# Side chain by side chain: a minibinder for a Pyrobaculum DUF6036 protein

The target is a DUF6036 domain-containing protein from Pyrobaculum, and the sequence used here may be just one domain of it.

Target sequence: MSSCSPALSLLAELNREVESRQLGRVVIVGGFAVELYSGGAYRTGDIDFVLDTYKPEEARRVFEELAESRGWRRVSRTYEGPGALFLDLVGYEYIGRVKVLEICGGKVYVQSPEDAIVSSLNACVYWNSPGDCERAVAVLAAQQGHIDWGYLVALAERNGVLSKLNELKHVVEEALCGR

The binder is a helical minibinder of 77 residues.

Starting design: MSLTKRLFKTAKKAYNIVITNSGMYGHPKMQKIYKINSAAMEAFKSGNLSEAEKKEISDALDEADELLDEVEEEIRS

The two are predicted to dock like this:
């Protein structure tokens, strides 16, 4: 019955508001996308989102008014809500594919599994972040049979991480095939 | 089946439920399944699991599988 987190409830309403005003959409990215697609093998306490909009100041004002009316407090660029939940508005343009998550009587968009994998690979390879290699593995492993490999390979190639993707793909295949 | 393979089989099924059924990501049973999967993954990352620790993970994944069955039955009704 009461199955809707305050953070997701806010973002679902925000998405409704910005779409209805023809301002854009809400796209959740980063750790939450990894959590969703990995079936929980990875978990996060924060929700990063993009207000994908051609009117950043107007869309941000809608978000700020909504967050403040619901008792979320601004700390720098982060909003803190009831129960120590955190929302981070991290940008105003989303490039890539999305999935729809129907939640809280509404919907939000979420960075696609393929885009989330490549984002994690970028952190793994270019920022020497081993934890992000693990995030990519978790999504690959949990998304068996759901991945658009043509898109993923092309995206990884454009980002210079195709070699790493192939390495981790073999790791996942060996782990899941019981060799 | 290895415990790692069990984890990701459970994770794949949980994801399928939450993405294809409106509102299910927030469902208490689905959140519990996500928590079990996270705990299992954290245990694997620590490495060198004892037989007792492996049994604890196996029991937790059994519980997650039972919760999945319960959720699927709820969706059908």
């Amino acid at each position: 019955m009461s199955s809707c987190s305050p953070a997701l409830s806010l973002l679902a309403e925000l998405n409704r508001e910005v779409e209805s005003r023809q301002l854009g959409r809400v796209v959740i990215v980063g750790g939450f996308a990894v959590e969703l697609y990995s079936g929980g093998a990875y978990r996060t306490g924060d929700i990063d989102f993009v207000l994908d909009t051609y009117k950043p100041e107007e869309a941000r004002r809608v978000f700020e008014e909504l967050a403040e009316s619901r008792g979320w407090r601004r700390v720098s660029r982060t909003y803190e809500g009831p129960g120590a939940l955190f929302l981070d508005l991290v940008g105003y343009e989303y490039i890539g594919r999305v999935k729809v998550l129907e939640i809280c009587g509404g919907k939000v968009y979420v960075q696609s599994p393929e885009d989330a994998i490549v984002s994690s690979l970028n952190a793994c390879v270019y920022w020497n972040s081993p934890g992000d290699c693990e995030r990519a593995v978790a999504v690959l492993a949990a998304q068996q049979g759901h991945i658009d490999w043509g898109y993923l390979v092309a995206l990884a190639e454009r980002n210079g991480v195709l070699s790493k993707l192939n390495e981790l793909k073999h790791v996942v295949e060996e782990a899941l095939c019981g060799r | 089946m290895s415990l790692t393979k069990r984890l990701f089989k459970t994770a794949k099924k949980a994801y399928n439920i939450v993405i294809t059924n409106s509102g299910m990501y927030g469902h208490p049973k689905m959140q519990k399944i996500y928590k079990i999967n996270s705990a299992a993954m954290e245990a694997f990352k620590s490495g060198n699991l004892s037989e007792a620790e492996k049994k604890e993970i196996s029991d937790a994944l059994d519980e997650a599988d039972e919760l999945l069955d319960e959720v699927e039955e709820e969706i059908r009704s």

The site centres on a target helix carrying Glu35, Leu36 and Tyr37, and the loop that follows it through Gly39, Gly40, Ala41 and Arg43. Around these lie a strand running from Lys99 to Ile103 and a helical surface that includes Ala138, Ala141, Ala142 and Leu176.

All structures and binding outcomes here are computational estimates, and none has been measured. Each design makes one substitution in the current lead, meaning the best design so far, and is compared with it.

## 1. I19M

Replacing Ile19 with methionine in the binder's first helix leaves predicted affinity about the same. Isoleucine only grazes target Leu36, Val100 and Leu101, whereas the longer methionine settles against Leu36 and Lys99. Meanwhile, binder Ser22 loses its packing against target Glu102. The gain and loss may cancel, and the starting design remains the current lead.

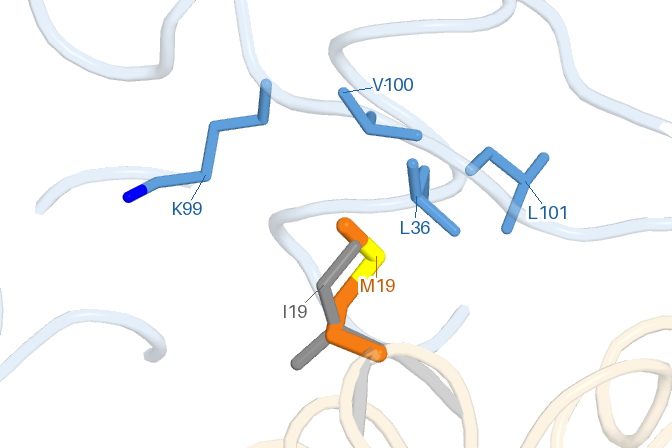
I19M near target Leu36, Lys99, Val100 and Leu101, with the old side chain in gray, the new one in orange and target residues in blue. Only one of the repeated predictions is pictured each time, with dashes for its possible hydrogen bonds; the text counts only contacts that most of the models share.

## 2. Y15K

With lysine in place of Tyr15, also in the first helix, predicted binding is far weaker. The tyrosine lies against target Leu36, Tyr37 and Gln143. Lysine keeps Gln143 and hydrogen-bonds to the Ala142 backbone, but abandons Leu36 and Tyr37. Binder Phe8 also loses target Ala138 and Ala142, and binder Gly23 loses its backbone hydrogen bond. Although other binder residues pick up Leu36 and Tyr37, a thin, charged chain seems a poor replacement for a broad ring.

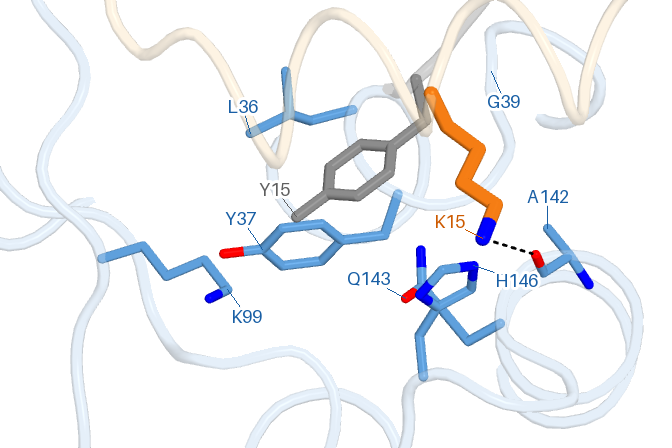
Y15K with target Leu36, Tyr37, Ala142 and Gln143.

## 3. F8Y

F8Y adds a hydroxyl to a ring in the first helix, and the modelled interface deteriorates sharply. Phe8 covers a nonpolar patch made of target Ala41, Ala138, Ala141, Ala142 and Leu176. Tyrosine gains Ala175 but loses Ala138 and Ala142. Burying a hydroxyl without a hydrogen-bond partner is costly, which probably explains why the ring sits differently.

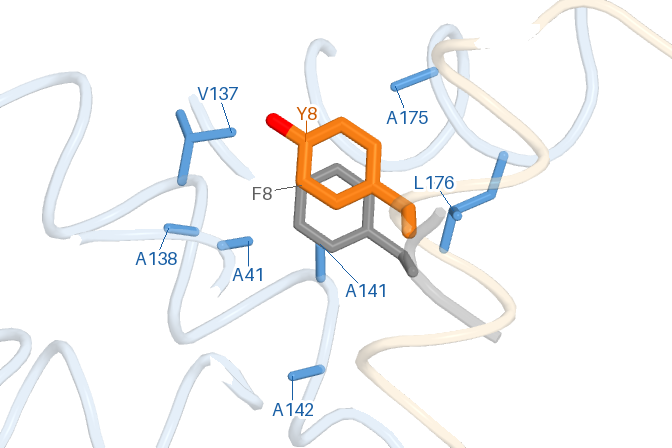
F8Y among target Ala41, Ala138, Ala141, Ala142, Ala175 and Leu176.

## 4. N37R

Changing Asn37 to arginine in the third helix greatly decreases predicted affinity. Asparagine hydrogen-bonds to the backbone of target Gly39 and rests against Gly40. Arginine bonds to the backbone of target Ser38 instead, while binder Ala11 loses Gly39 and binder Phe8 loses Ala41. A glycine-rich loop exposes its backbone to short polar groups, and the long arginine probably disturbs that close approach.

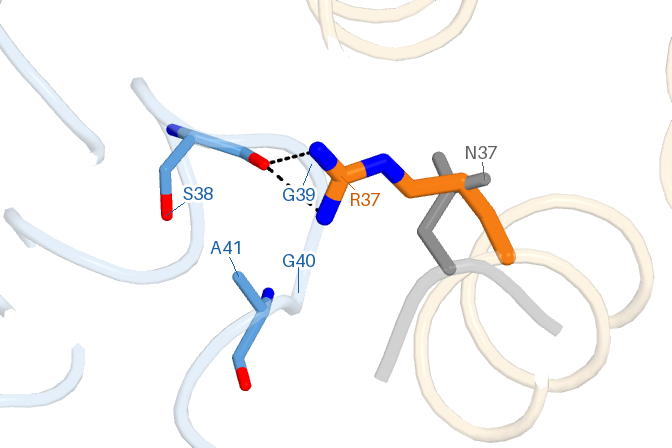
N37R beside target Ser38, Gly39, Gly40 and Ala41.

## 5. G23M

The G23M design, altered in the second helix, is predicted to bind worse. Gly23 makes a backbone-to-backbone hydrogen bond with target Glu102, a residue that methionine only brushes. Binder Ser22 takes up a bond to the Glu102 backbone, but binder Tyr25 and Tyr34 both lose interactions with target Leu36. The nonpolar side chain appears to shift the binder without gaining a useful contact of its own.

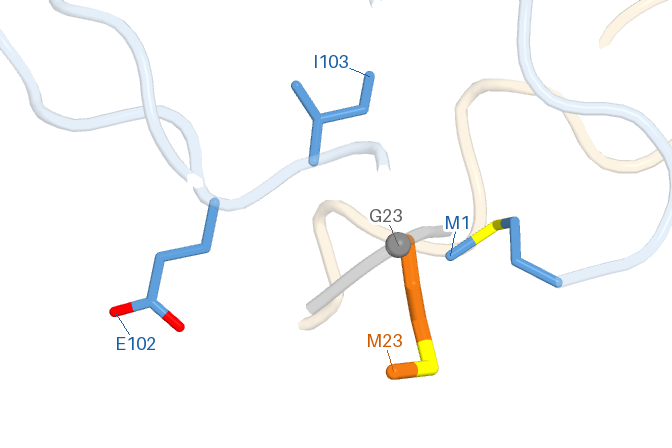
G23M near target Glu102 and Ile103.

## 6. S38M

Methionine at binder position 38, in the third helix, makes little difference to predicted binding. Like the serine it replaces, it sits against target Arg43 and forms a backbone-to-backbone hydrogen bond with Gly40. That bond needs no particular side chain, which may explain the tolerance. The current lead keeps its serine.

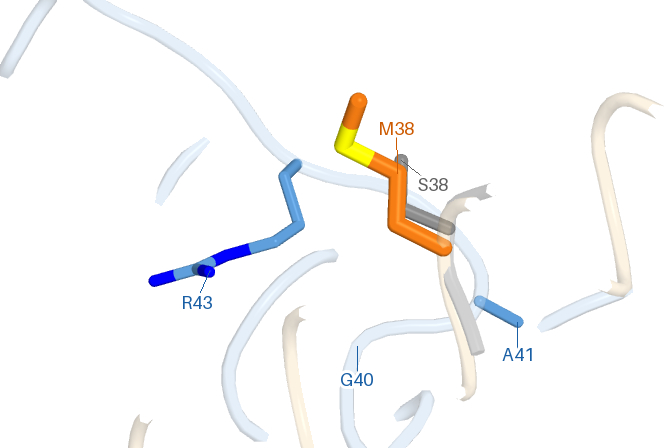
S38M with target Gly40, Ala41 and Arg43.

## 7. G23F

Putting phenylalanine at position 23 decreases predicted affinity. Glycine's backbone bond to target Glu102 disappears, and the ring makes only glancing contact with target Ser2 and Glu102. The surrounding changes match those of G23M, including the lost interactions with target Leu36. Hydrophobic bulk seems to find nothing to fill here.

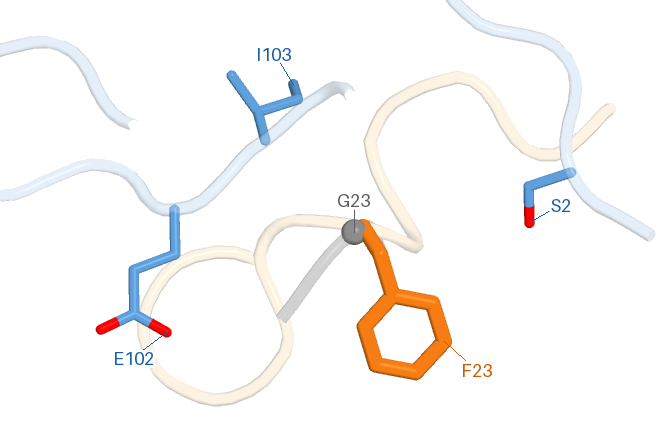
G23F near target Ser2, Glu102 and Ile103.

## 8. A11F

When Ala11 in the first helix becomes phenylalanine, predicted binding is weaker. Alanine fits against target Gly39, while the new ring lies against Ala41. Binder Phe8 loses that same Ala41, and binder Lys45 loses its packing against target Glu134. The rigid ring may be taking space from its neighbours more than adding useful surface.

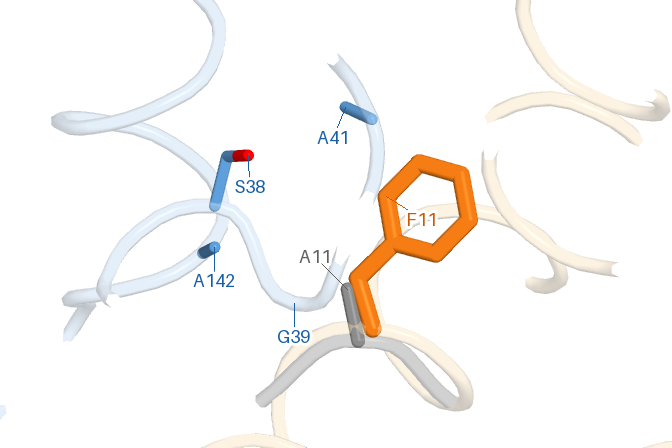
A11F with target Ser38, Gly39, Ala41 and Ala142.

## 9. F8A

Trimming Phe8 to alanine gives a design that is predicted to bind far worse. No reliable bound arrangement emerges, so there are no new contacts to interpret. A methyl group presumably cannot span the patch that phenylalanine covers, from target Ala41 to Leu176. Since that patch is mostly alanines, the binder likely has to supply the bulk.

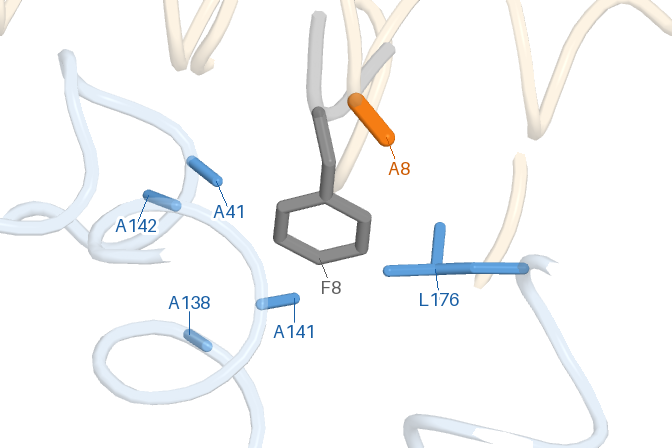
F8A with target Ala41, Ala138, Ala141, Ala142 and Leu176.

## 10. G23D

With aspartate at position 23, predicted affinity increases greatly. Glycine's backbone bond to target Glu102 gives way to a hydrogen bond from Asp23 to the backbone of target Cys104. Binder Ser22 now bonds to the Glu102 backbone and meets Leu101, and binder Val18 meets target Leu36. There are losses too, including the contact of binder Phe8 with target Ala41 and the bond from binder Asn16 to target His146.

Ser22 makes the same new contacts in G23M and G23F, so those alone cannot explain the gain. The likelier cause is the short carboxylate, which can accept a backbone hydrogen bond in a way that neither nonpolar side chain can. This design becomes the current lead.

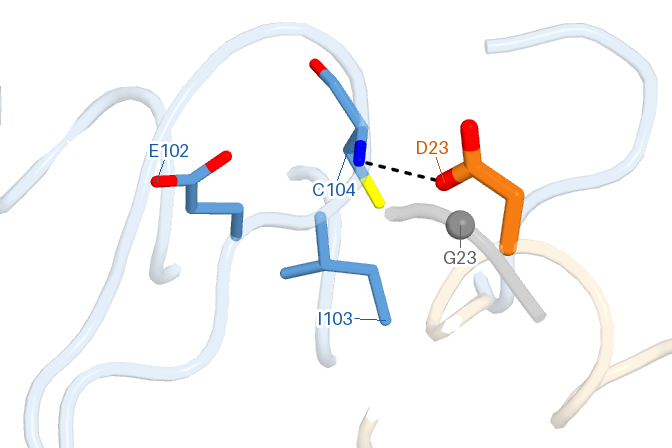
G23D beside target Glu102, Ile103 and Cys104.

## 11. K9Y

Swapping Lys9 for tyrosine in the first helix leaves the modelled interface about as good as before. Neither residue makes a lasting contact with the target. Despite sitting next to Phe8, this position seems to contribute little, and the substitution is not carried forward.

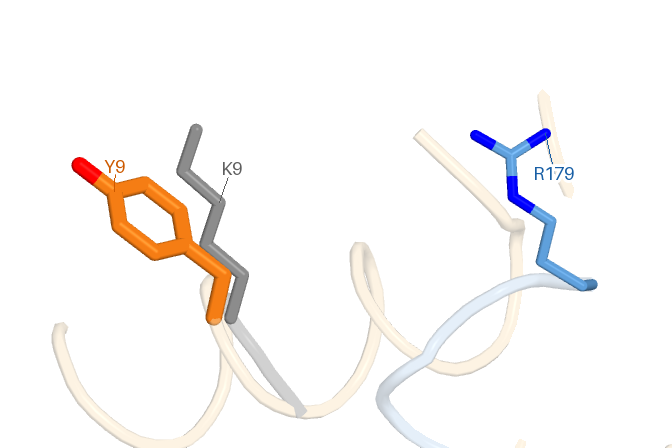
K9Y with target Arg179.

## 12. E42K

Reversing the charge at position 42, in the third helix, weakens predicted binding. Neither glutamate nor lysine touches the target consistently, so the contacts do not explain the result. Longer-range electrostatics or an effect on the binder's own helix is possible.

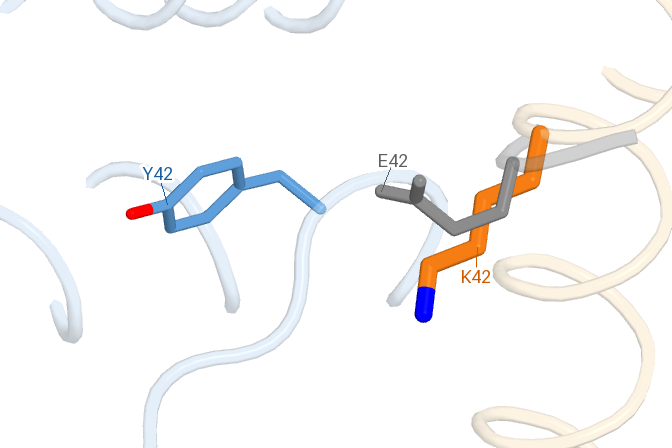
E42K with target Tyr42.

## 13. F8M

Methionine in place of Phe8 causes a large decrease in predicted affinity. In the current lead, the ring contacts target Ala138, Ala141, Ala142 and Leu176, and methionine retains only Ala141 and Leu176. Binder Tyr15 also loses target Leu36, and a new backbone bond between binder Gly26 and target Ser3 does not compensate. Together with F8Y and F8A, this suggests that the patch needs a flat, wholly nonpolar ring.

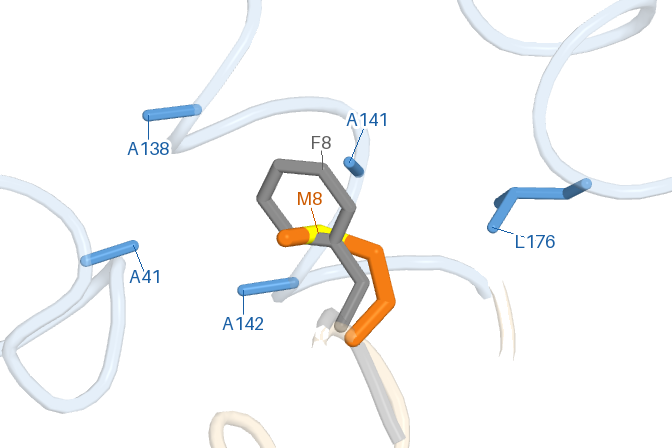
F8M among target Ala41, Ala138, Ala141, Ala142 and Leu176.

## 14. M41F

Exchanging Met41 for phenylalanine in the third helix improves the modelled interface. Methionine contacts target Ala41, and phenylalanine keeps that contact while extending to Ala138. The broader ring probably covers more of the alanine-rich surface that binder Phe8 also uses. The current lead now carries G23D and M41F.

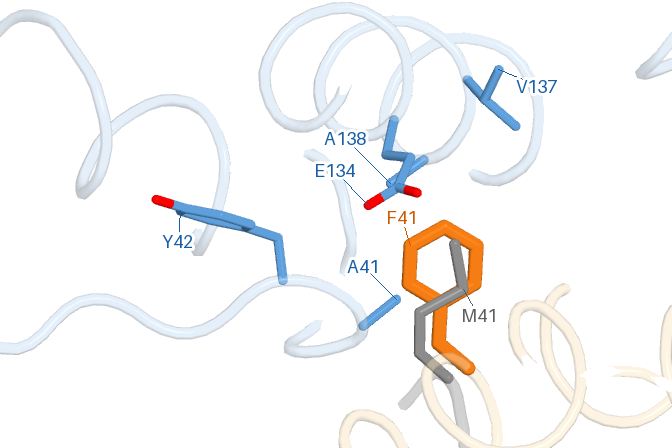
M41F with target Ala41, Glu134, Val137 and Ala138.

## 15. A11M

Predicted affinity is essentially unchanged when Ala11 becomes methionine. The longer chain trades target Gly39 for Ser38, Ala41, Ala138 and Ala142. However, binder Phe8 gives up Ala138 and Ala142 while gaining Ala175, and binder Tyr15 loses target Leu36. As with A11F, the larger residue seems to compete with Phe8, though flexible methionine may be easier to accommodate. Alanine stays in the current lead.

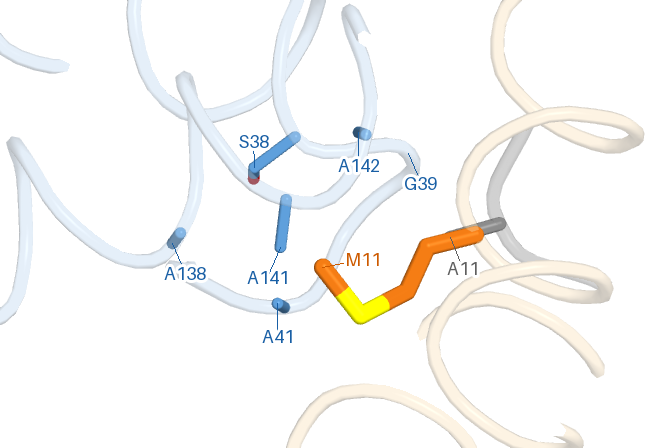
A11M with target Ser38, Gly39, Ala41, Ala138 and Ala142.

## 16. A14R

Arginine in place of Ala14, in the first helix, makes predicted binding much weaker. Alanine lies just within reach of target Gly39, and with arginine the binder has no dependable modelled position on the target. The likely reason is a lack of room for a long, charged side chain. Even a residue that hardly makes contact may need to stay small.

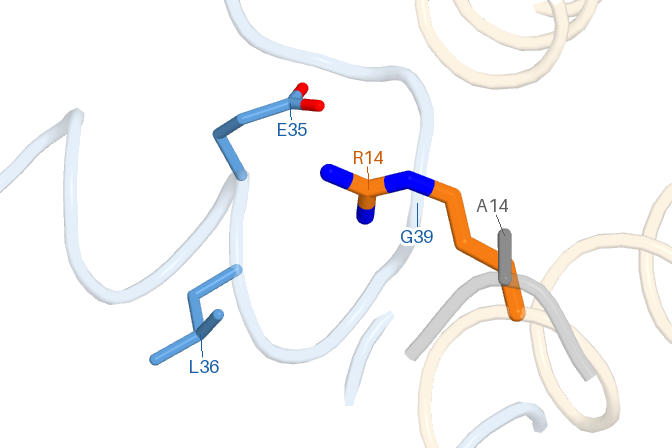
A14R near target Glu35, Leu36 and Gly39.

## 17. Y34F

Removing the hydroxyl from Tyr34 in the third helix has no appreciable effect on predicted binding. Both rings lie against target Glu35, Gly39, Gly40 and Arg43, and binder Lys12 gains a hydrogen bond to target His146. The ring appears to do the work here, with the hydroxyl dispensable. The current lead keeps tyrosine.

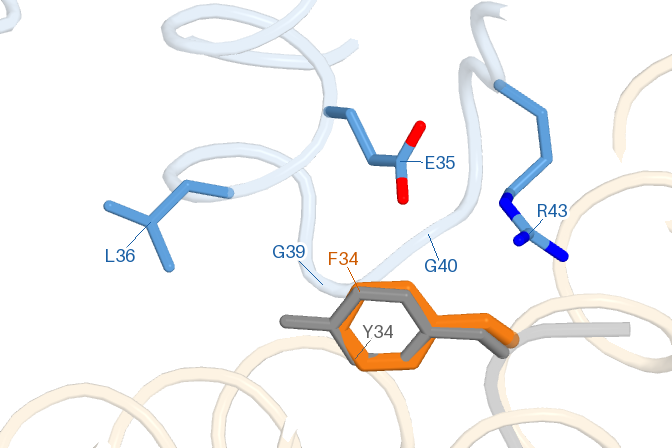
Y34F with target Glu35, Gly39, Gly40 and Arg43.

## What this target wants from a binder

The best design overall is design 14, which combines G23D and M41F. It is predicted to bind far better than the starting design, and its interface is modelled with confidence.

Final sequence: MSLTKRLFKTAKKAYNIVITNSDMYGHPKMQKIYKINSAAFEAFKSGNLSEAEKKEISDALDEADELLDEVEEEIRS

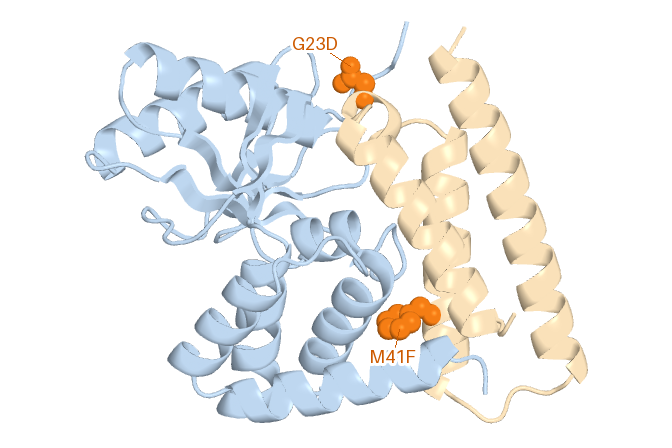
The final complex, with the target in pale blue, the binder in pale orange and the side chains changed by G23D and M41F as orange spheres.

The predictions favor aromatic rings on the target's nonpolar surfaces. Binder Phe8 and Phe41 cover the alanine-rich patch around target Ala41 and Ala138, while binder Tyr15 lies against target Leu36 and Tyr37. At binder position 34, either tyrosine or phenylalanine serves.

Along exposed target backbone, they favor short polar side chains, with binder Asp23 bonding to Cys104 and binder Asn37 to Gly39. The final model also links binder Tyr25 to target Glu35, binder Gln31 to target Arg43, and binder Lys45 to target Glu134, although no substitution tests these pairs.

In the binder, the predictions favor keeping Ala14 small and Glu42 in place, while positions 9, 19 and 38 tolerate the substitutions tried without gaining from them. The changes to avoid are tyrosine, methionine or alanine at 8, a ring at 11, hydrophobic bulk at 23, and long positively charged side chains at 14, 15 and 37.